# Designing an antibody Fv against ferrous iron transport protein A

The target was ferrous iron transport protein A from Proteocatella.

Target sequence: MPLSMAATNNEVTVMDFRGNSSVTRRLNELGLVKGTRIKVIQGSRNGSMLIKVLNSKLVINLSTAHGVIVA

Starting Fv, numbered sequentially along each chain: VH: EVKLDETGGGLVQPGRPMKLSCVASGFTEDPIFYNWVRQSPEKGLEWVAQILGSNFRPETYYSDSVKGRFTISRDDSKSSVYLQMNNLRAEDMGIYYCTSMNEESVYWGQGTLVTVSA VL: DVVMTQTPLSLPVSLGDQASISCRSSQSLNPYNIFNSPHWYLQKPGQSPKLLIYKVSNRFSGVPDRFSGSGSGTDFTLKISRVEAEDLGVYFCSQHNGDPWTFGGGTKLEIK

The predicted pose of the binder on its target:
């Protein structure tokens, strides 16, 4: 499922990416690679998500999160 | 211009409470976090507490040195963040800064002095 | 907790000198993520810390170009190409990853 639809307070694992190679490379730079576990902290009222990747918090917009496939 | 205005510091006896306030204004992008950070000669800059910004539910986080004694809160209608400090100790003495953070910057207030003395 | 180790503790200079301040983190930091990147602050006497450099190398608005930041992994450096009197004070590096935020111990830039 897309990361944008993952439940809050849940841990998910990156399985794949939808999108071009430049978007995928930028996500990989932020620590989002296949096999990475993500904790979904909250969605915001302004169309962003707060997630935890390893020991780092990260804010991404929902359109970007929609391109990250998780399980 | 972003402003964070702290108030509420002063002299307090050990074991007593004190409440700090921070009024935020001038943001073009809403903060993701608000924090309290304190500064003392002995420990330098020390993070105290964090609360998520107004676009999130107000989830809170605390340093181990203050858990159970301090409570961070906010009132979005007043653009304000608070730090309720209970059972103050000598090691809590210092200048307390309200801070905020978005994706592009970290902002600091001017600080309010907390003195803990008998 | 991520430990930020800053050197030197005191850096005496003459005006016009180049200054270099080092910060080492106990964990690798991510220069692309503001919540996991080192940042640099200047605190002048009687003032709060002011942001200089965020995410390793990005100058904050209004910061002169004589300030530059660099580094990767666990090793980070702030450089001032020509020190001016207004640059004197205490410099801090920081990281804002998770709970807790941590700060370097500070470097006092002062006239020798």
């Amino acid at each position: 499922m897309p990361l944008s639809m993952a439940a809050t307070n849940n841990e998910v694992t990156v399985m794949d990416f939808r999108g071009n190679s430049s978007v995928t490379r930028r996500l990989n730079e932020l620590g989002l690679v296949k096999g990475t576990r993500i904790k979904v902290i909250q969605g915001s009222r302004n169309g962003s998500m707060l997630i935890k990747v390893l020991n780092s918090k990260l804010v991404i917009n929902l359109s970007t999160a929609h391109g990250v496939i998780v399980a | 211009e972003v402003k964070l205005d702290e108030t509420g510091g002063g002299l307090v006896q050990p074991g007593r409470p004190m409440k700090l306030s921070c009024v935020a204004s001038g943001f073009t992008e809403d903060p993701i976090f608000y924090n309290w950070v304190r500064q003392s000669p002995e420990k330098g800059l020390e993070w105290v507490a964090q609360i998520l910004g107004s676009n999130f539910r107000p989830e809170t986080y605390y340093s181990d040195s203050v858990k159970g004694r301090f409570t961070i809160s906010r009132d979005d209608s007043k653009s304000s963040v608070y730090l309720q400090m209970n059972n103050l100790r000598a090691e809590d003495m210092g200048i307390y800064y309200c801070t905020s953070m978005n994706e592009e910057s970290v902002y600091w207030g001017q600080g309010t002095l907390v003195t803990v003395s008998a | 907790d991520v430990v930020m180790t800053q050197t030197p503790l005191s850096l005496p200079v003459s005006l016009g000198d180049q200054a270099s301040i080092s910060c080492r983190s106990s964990q690798s930091l991510n220069p692309y993520n503001i919540f996991n990147s080192p940042h640099w602050y200047l605190q002048k006497p009687g003032q709060s810390p002011k942001l200089l450099i965020y995410k390793v190398s990005n100058r904050f608005s209004g910061v002169p170009d004589r300030f530059s930041g660099s580094g990767s992994g666990t090793d980070f450096t702030l450089k001032i190409s020509r020190v001016e009197a207004e640059d004197l004070g205490v410099y801090f590096c920081s990281q804002h990853n998770g709970d807790p935020w941590t700060f370097g111990g500070g470097t006092k830039l002062e006239i020798k």

All structures and effects on binding here are a model's predictions, not measurements.

Design 1. With VH phenylalanine 33 to methionine and VH arginine 57 to glutamate, the Fv was predicted to bind tighter than the start, which had no reliable pose. Glu57 lay against target Gln42, made a backbone hydrogen bond there, and formed a salt bridge with target Arg45, which the old arginine might have repelled. Met33 only grazed target Lys57. Neither replacement was tested alone, and together they became the baseline.

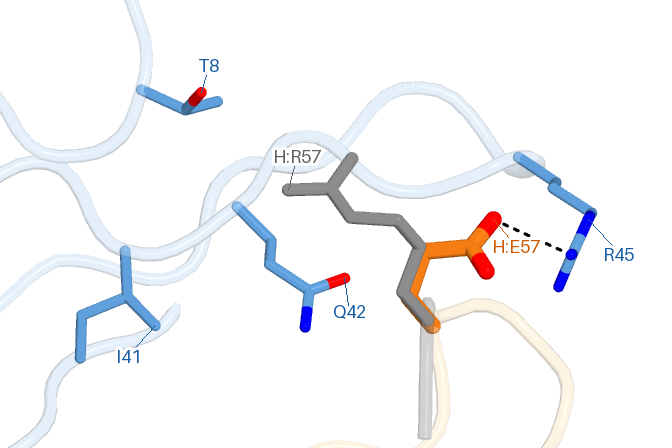
VH arginine 57 to glutamate near target Gln42 and Arg45, with the old side chain gray, the new one orange and target residues blue. The close-ups each come from a single predicted structure, whose polar contacts are dashed; the text follows the consensus of the predictions, so the two can differ.

Design 2. VL asparagine 36 to serine with VL glycine 98 to phenylalanine greatly hindered predicted binding. Asn36 had rested on target Ser56, and Gly98 had brushed target Lys57. The variant could not be placed reliably, leaving no contacts to explain the drop, and the baseline stayed.

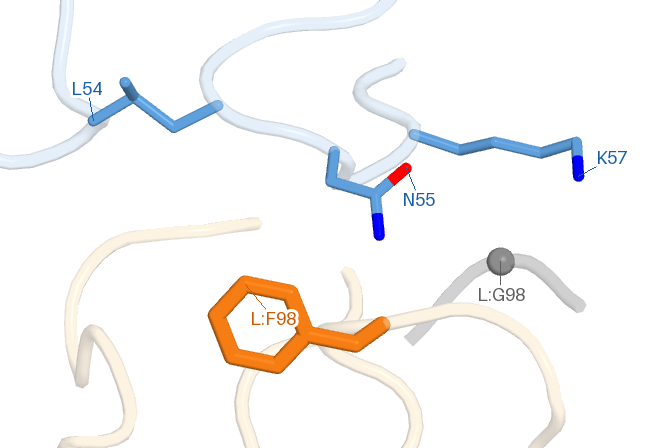
VL glycine 98 to phenylalanine, overlaid on the earlier pose near target Leu54, Asn55 and Lys57.

Design 3. Upon VL glycine 98 to phenylalanine and VL proline 100 to serine, modeling suggested that the binder gained affinity. Phe98 nestled against target Ile41, Lys52, Asn55, Ser56 and Lys57, with backbone hydrogen bonds to Asn55 and Lys57. An aromatic ring plausibly suits the isoleucine and the lysines' hydrocarbon stems. VL Asn97 lost some contacts, and Ser100 made no lasting one, though it may have helped the loop adjust. Both replacements were kept.

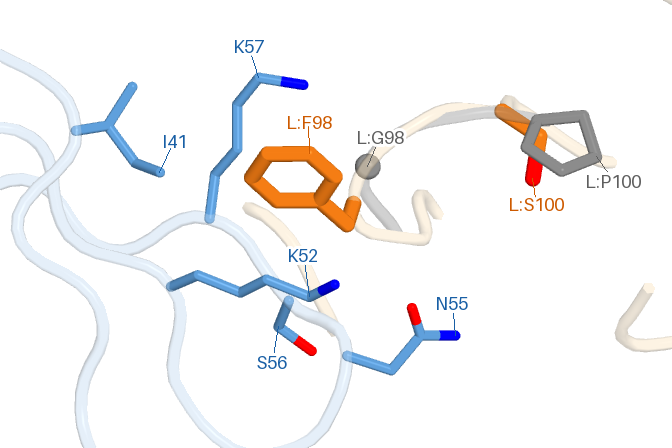
VL glycine 98 to phenylalanine and proline 100 to serine, with target Ile41, Lys52 and Asn55 to Lys57.

Design 4. The replacements were VH asparagine 55 to aspartate and VL phenylalanine 98 to alanine, and the computed verdict was strongly destabilizing for binding. VH Asn55 had bonded backbone to backbone with target Arg45 and leaned on target Asn46. No dependable pose remained, perhaps for want of the ring, and the pair was dropped.

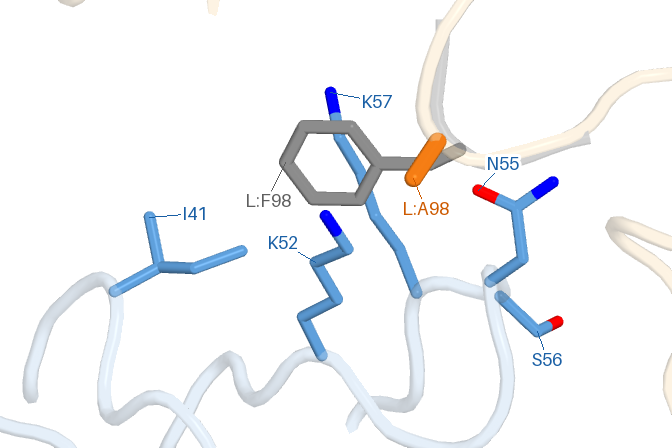
VL phenylalanine 98 to alanine, with target Ile41, Lys52 and Lys57.

Design 5. With VL tyrosine 32 to leucine and VL phenylalanine 98 to alanine, the modeled interaction lost much of the baseline's strength. Tyr32 had lain against target Glu29. Removing both aromatic rings left no convincing pose, and their effects could not be separated.

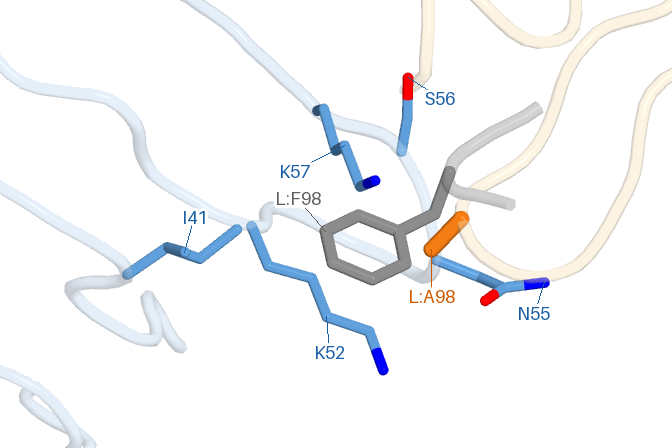
VL phenylalanine 98 to alanine beside target Ile41, Lys52 and Lys57.

Design 6. The variant carrying VH asparagine 55 to threonine and VL tyrosine 32 to arginine was predicted to bind far more weakly than the baseline. Arginine might in principle have paired with target Glu29, but no settled pose emerged. Branched threonine may also have disturbed the backbone pairing with target Arg45.

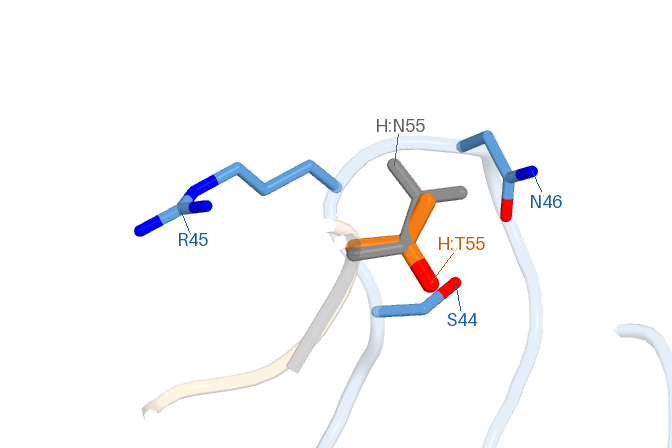
VH asparagine 55 to threonine, with target Ser44, Arg45 and Asn46.

Design 7. VL tyrosine 32 to glutamine with VL phenylalanine 35 to glycine severely hindered modeled binding. Phe35 had covered target Lys57 and Val59, and glycine has no side chain to do that job. The pose became uncertain, though losing the tyrosine at target Glu29 could equally have been responsible.

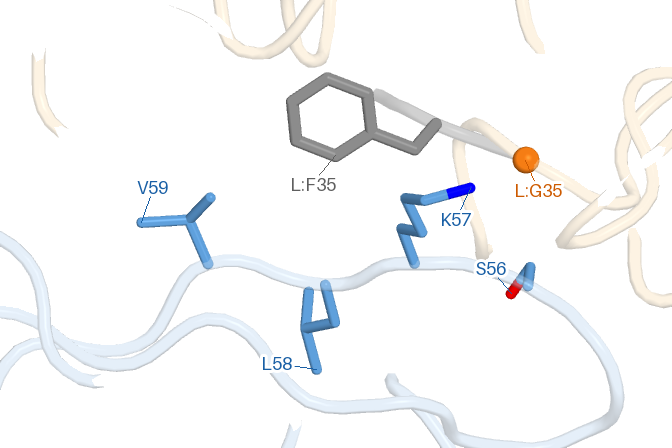
VL phenylalanine 35 to glycine along target Ser56 to Val59.

Design 8. After VH leucine 52 to threonine and VL asparagine 36 to tyrosine, modeling suggested a large loss of affinity. Leu52 had made a hydrophobic contact with target Leu50, and Asn36 had touched target Ser56. Threonine may have been too small and polar, or tyrosine too bulky, but there was no trustworthy pose to check.

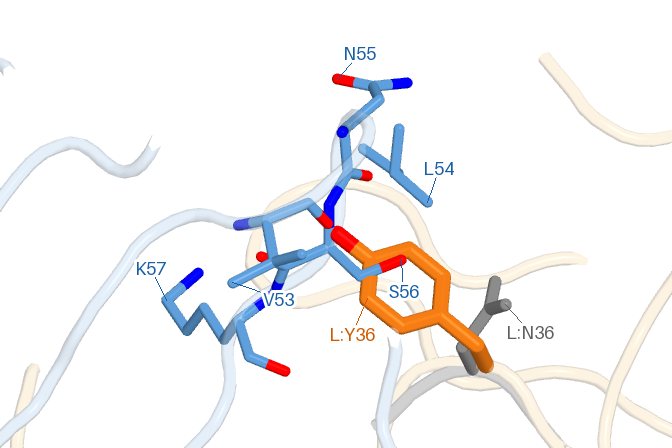
VL asparagine 36 to tyrosine, overlaid on the earlier pose near target Val53 to Lys57.

Design 9. The replacements were VH isoleucine 32 to lysine and VL phenylalanine 98 to glycine, and the prediction was heavily destabilizing for binding. One put a charge where isoleucine had met hydrophobic target Val59, and the other removed the ring beside target Ile41. Either could have contributed to the loss of a clear pose. Design 3 remained the baseline.

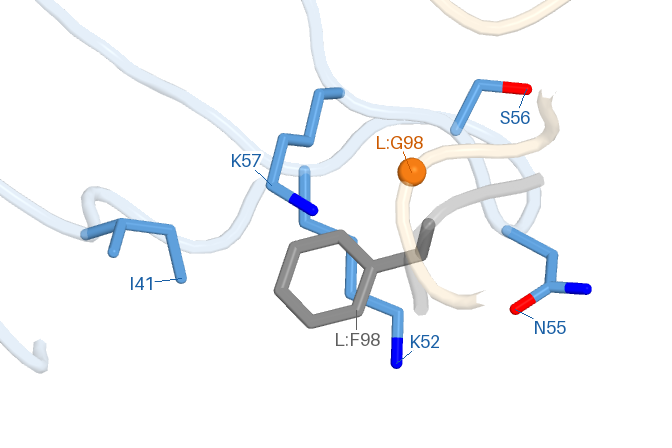
VL phenylalanine 98 to glycine, overlaid on the earlier pose near target Ile41, Lys52 and Lys57.

Design 10. With VH glutamate 29 to lysine and VL asparagine 36 to serine, the predicted interaction gained strength over the baseline. VH position 29 had no persistent target contact before or after, and Ser36 merely skimmed target Ser56, where asparagine had packed. These contacts did not explain the gain. Both replacements were carried forward, so the pair from design 2 was tolerated in this new setting.

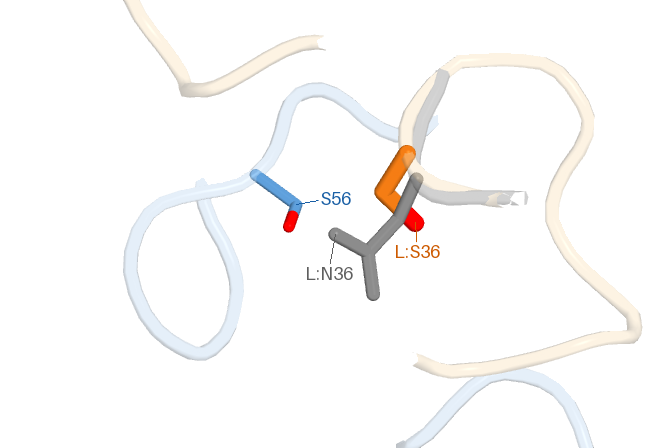
VL asparagine 36 to serine beside target Ser56.

Design 11. The variant with VL serine 37 to alanine and VL tryptophan 101 to glutamate was predicted to bind tighter, and became the baseline. Neither position steadily touched the target before or after, suggesting an indirect effect. Elsewhere, VH Glu103 came to rest on target Val59, VL Asn30 hydrogen-bonded to the backbone of target Leu30, and VL Ser36 hydrogen-bonded to target Ser56. VL Phe98 stopped packing against target Asn55.

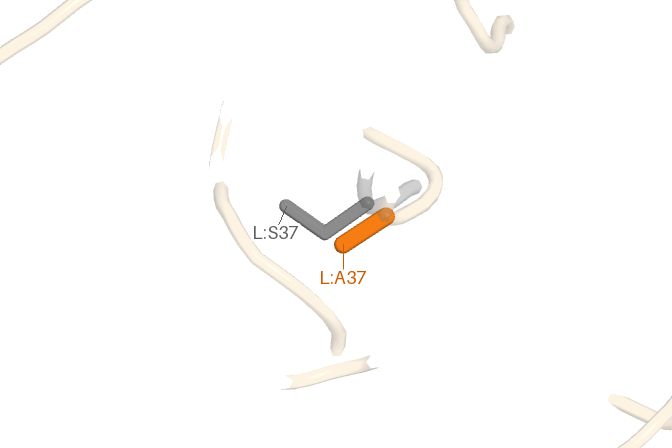
VL serine 37 to alanine, with no target residue close enough to draw.

Design 12. VH methionine 101 to isoleucine with VL histidine 96 to phenylalanine was roughly neutral for predicted binding. VH position 101 still had no steady target contact, and either ring at VL position 96 only brushed target Asn55 and Ser56. The new VH Glu103 contact and VL Ser36 hydrogen bond vanished at little apparent cost. The baseline was unchanged.

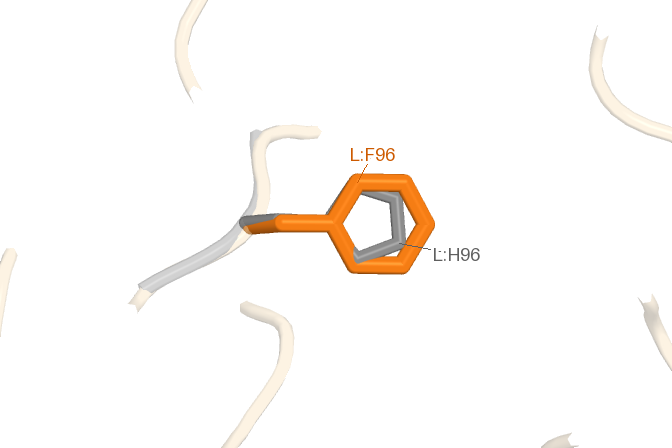
VL histidine 96 to phenylalanine, with no target residue within drawing range.

Design 13. Upon VH asparagine 55 to aspartate and VL phenylalanine 98 to alanine, now on the newer baseline, modeling suggested a steep fall in affinity. This time a pose survived. Asp55 kept the old contacts and added a hydrogen bond to target Asn46. Ala98 kept its backbone hydrogen bonds but no longer packed against target Ile41 or Lys57, and VL Asn97 lost its hydrogen bond to target Asn55. The missing ring seemed the likelier cause.

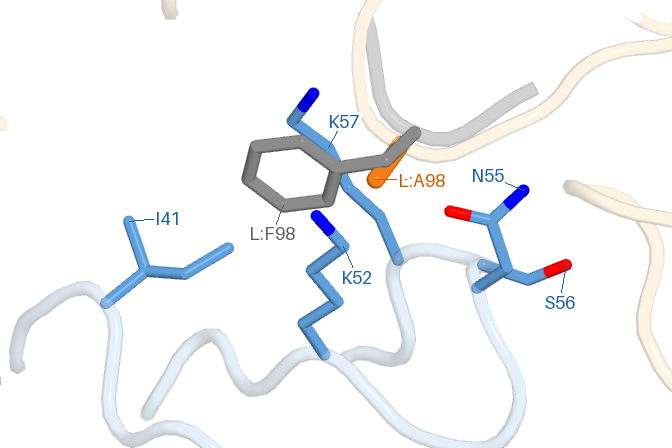
VL phenylalanine 98 to alanine, shown with target Ile41, Lys52 and Asn55 to Lys57.

Design 14. The replacements were VL tyrosine 32 to arginine and VL asparagine 33 to alanine, and the computed verdict was sharply destabilizing. Arg32 only grazed target Asn28 to Gly31, while Ala33 traded a hydrogen bond to the backbone of target Lys57 for contact with target Leu54. VL Asn30 lost its bond to the backbone of target Glu29, and several VH contacts shifted. The VL loop had probably lost useful anchors.

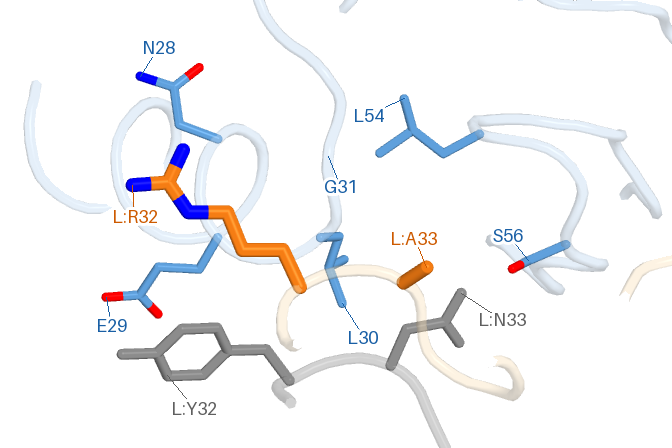
VL tyrosine 32 to arginine and asparagine 33 to alanine near target Glu29 and Leu54, with the old binder overlaid on the new pose.

Design 15. With VH methionine 101 to isoleucine and VL isoleucine 34 to phenylalanine, the modeled interaction kept about the baseline's strength. Neither position held a target contact before or after. Shifts elsewhere may have balanced out: for example, VH Tyr61 reached target Lys57, while VH Glu103 and VL Phe35 left target Val59. The pair was not kept.

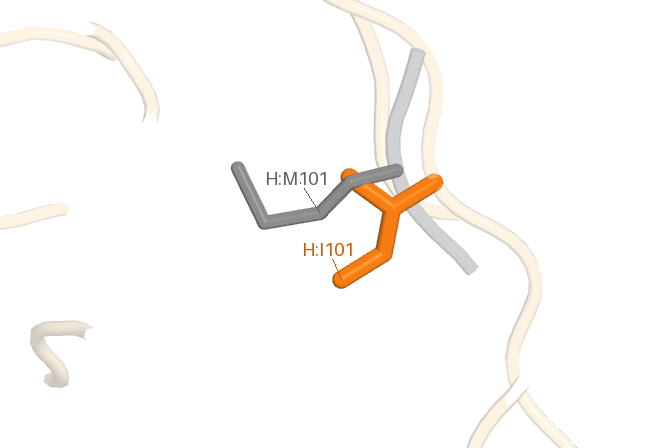
VH methionine 101 to isoleucine, with no target residue near enough to show.

Design 16. Repeated on the current baseline, VL tyrosine 32 to leucine and VL phenylalanine 98 to alanine gave much weaker predicted binding. Leu32 still lay against target Glu29, whereas Ala98 again kept its backbone bonds but lost the packing with target Ile41 and Lys57. VH Met33 also left target Lys57, and VL Asn30 and Asn97 lost hydrogen bonds. The resemblance to design 13 pointed to the Phe98 ring, without isolating it.

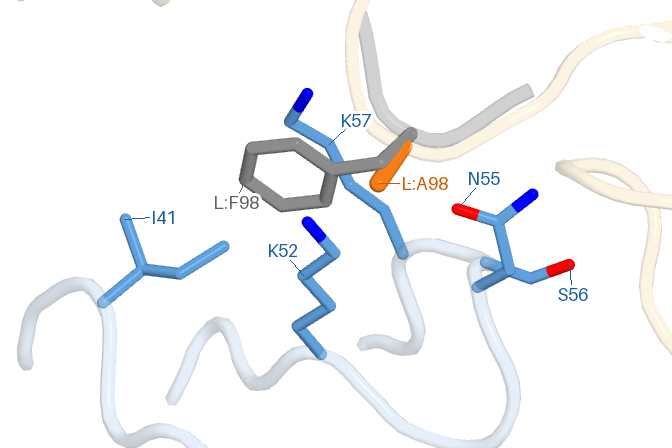
VL phenylalanine 98 to alanine next to target Ile41, Lys52 and Lys57.

The best overall was design 11, with a confidently modeled interface and far better predicted binding than the start. It combined the replacements from designs 1, 3, 10 and 11.

Final sequence: VH: EVKLDETGGGLVQPGRPMKLSCVASGFTKDPIMYNWVRQSPEKGLEWVAQILGSNFEPETYYSDSVKGRFTISRDDSKSSVYLQMNNLRAEDMGIYYCTSMNEESVYWGQGTLVTVSA VL: DVVMTQTPLSLPVSLGDQASISCRSSQSLNPYNIFSAPHWYLQKPGQSPKLLIYKVSNRFSGVPDRFSGSGSGTDFTLKISRVEAEDLGVYFCSQHNFDSETFGGGTKLEIK

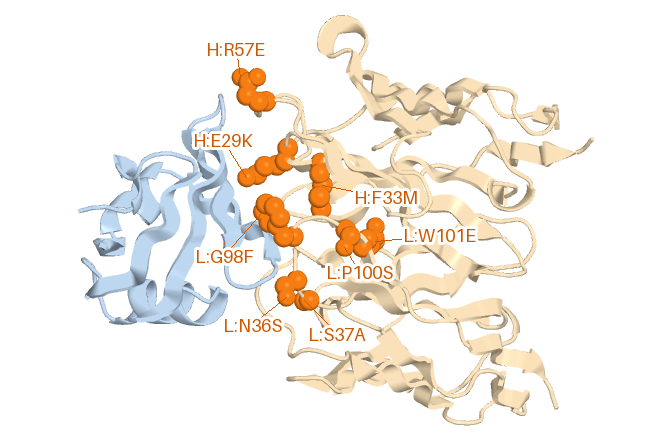
The whole final complex, with the target pale blue, the binder pale orange and side chains that differ from the start as orange spheres.

The predictions favored a binder that covers target Asn55 to Val59 and nearby Ile41 and Leu50 with large nonpolar side chains. VL Phe98 reached target Ile41 and Lys57, while VL Phe35, VH Met33 and VH Ile32 together covered target Lys57 and Val59. VH Leu52 and Phe56 met target Leu50, and aromatic VL Tyr32 lay on target Glu29.

Around this packing, they favored hydrogen bonds from modestly sized polar residues: VL Asn30 and Asn33 and VH Ser54 and Asn55 in bonds involving backbone, VL Ser36 with target Ser56, VL Asn97 with target Asn55, and VH Gln50 with target Lys57. Glutamate appeared to suit VH position 57 beside target Gln42, although its early salt bridge was absent from the final model.

They disfavored designs that shrank VL Phe98 or Phe35, replaced VL Tyr32 or Asn33, made VH Ile32 or Leu52 polar, or put a bulky ring at VL position 36. Since every replacement came with a partner, these cautions are best supported for VL Phe98 and Tyr32, where the pattern recurred.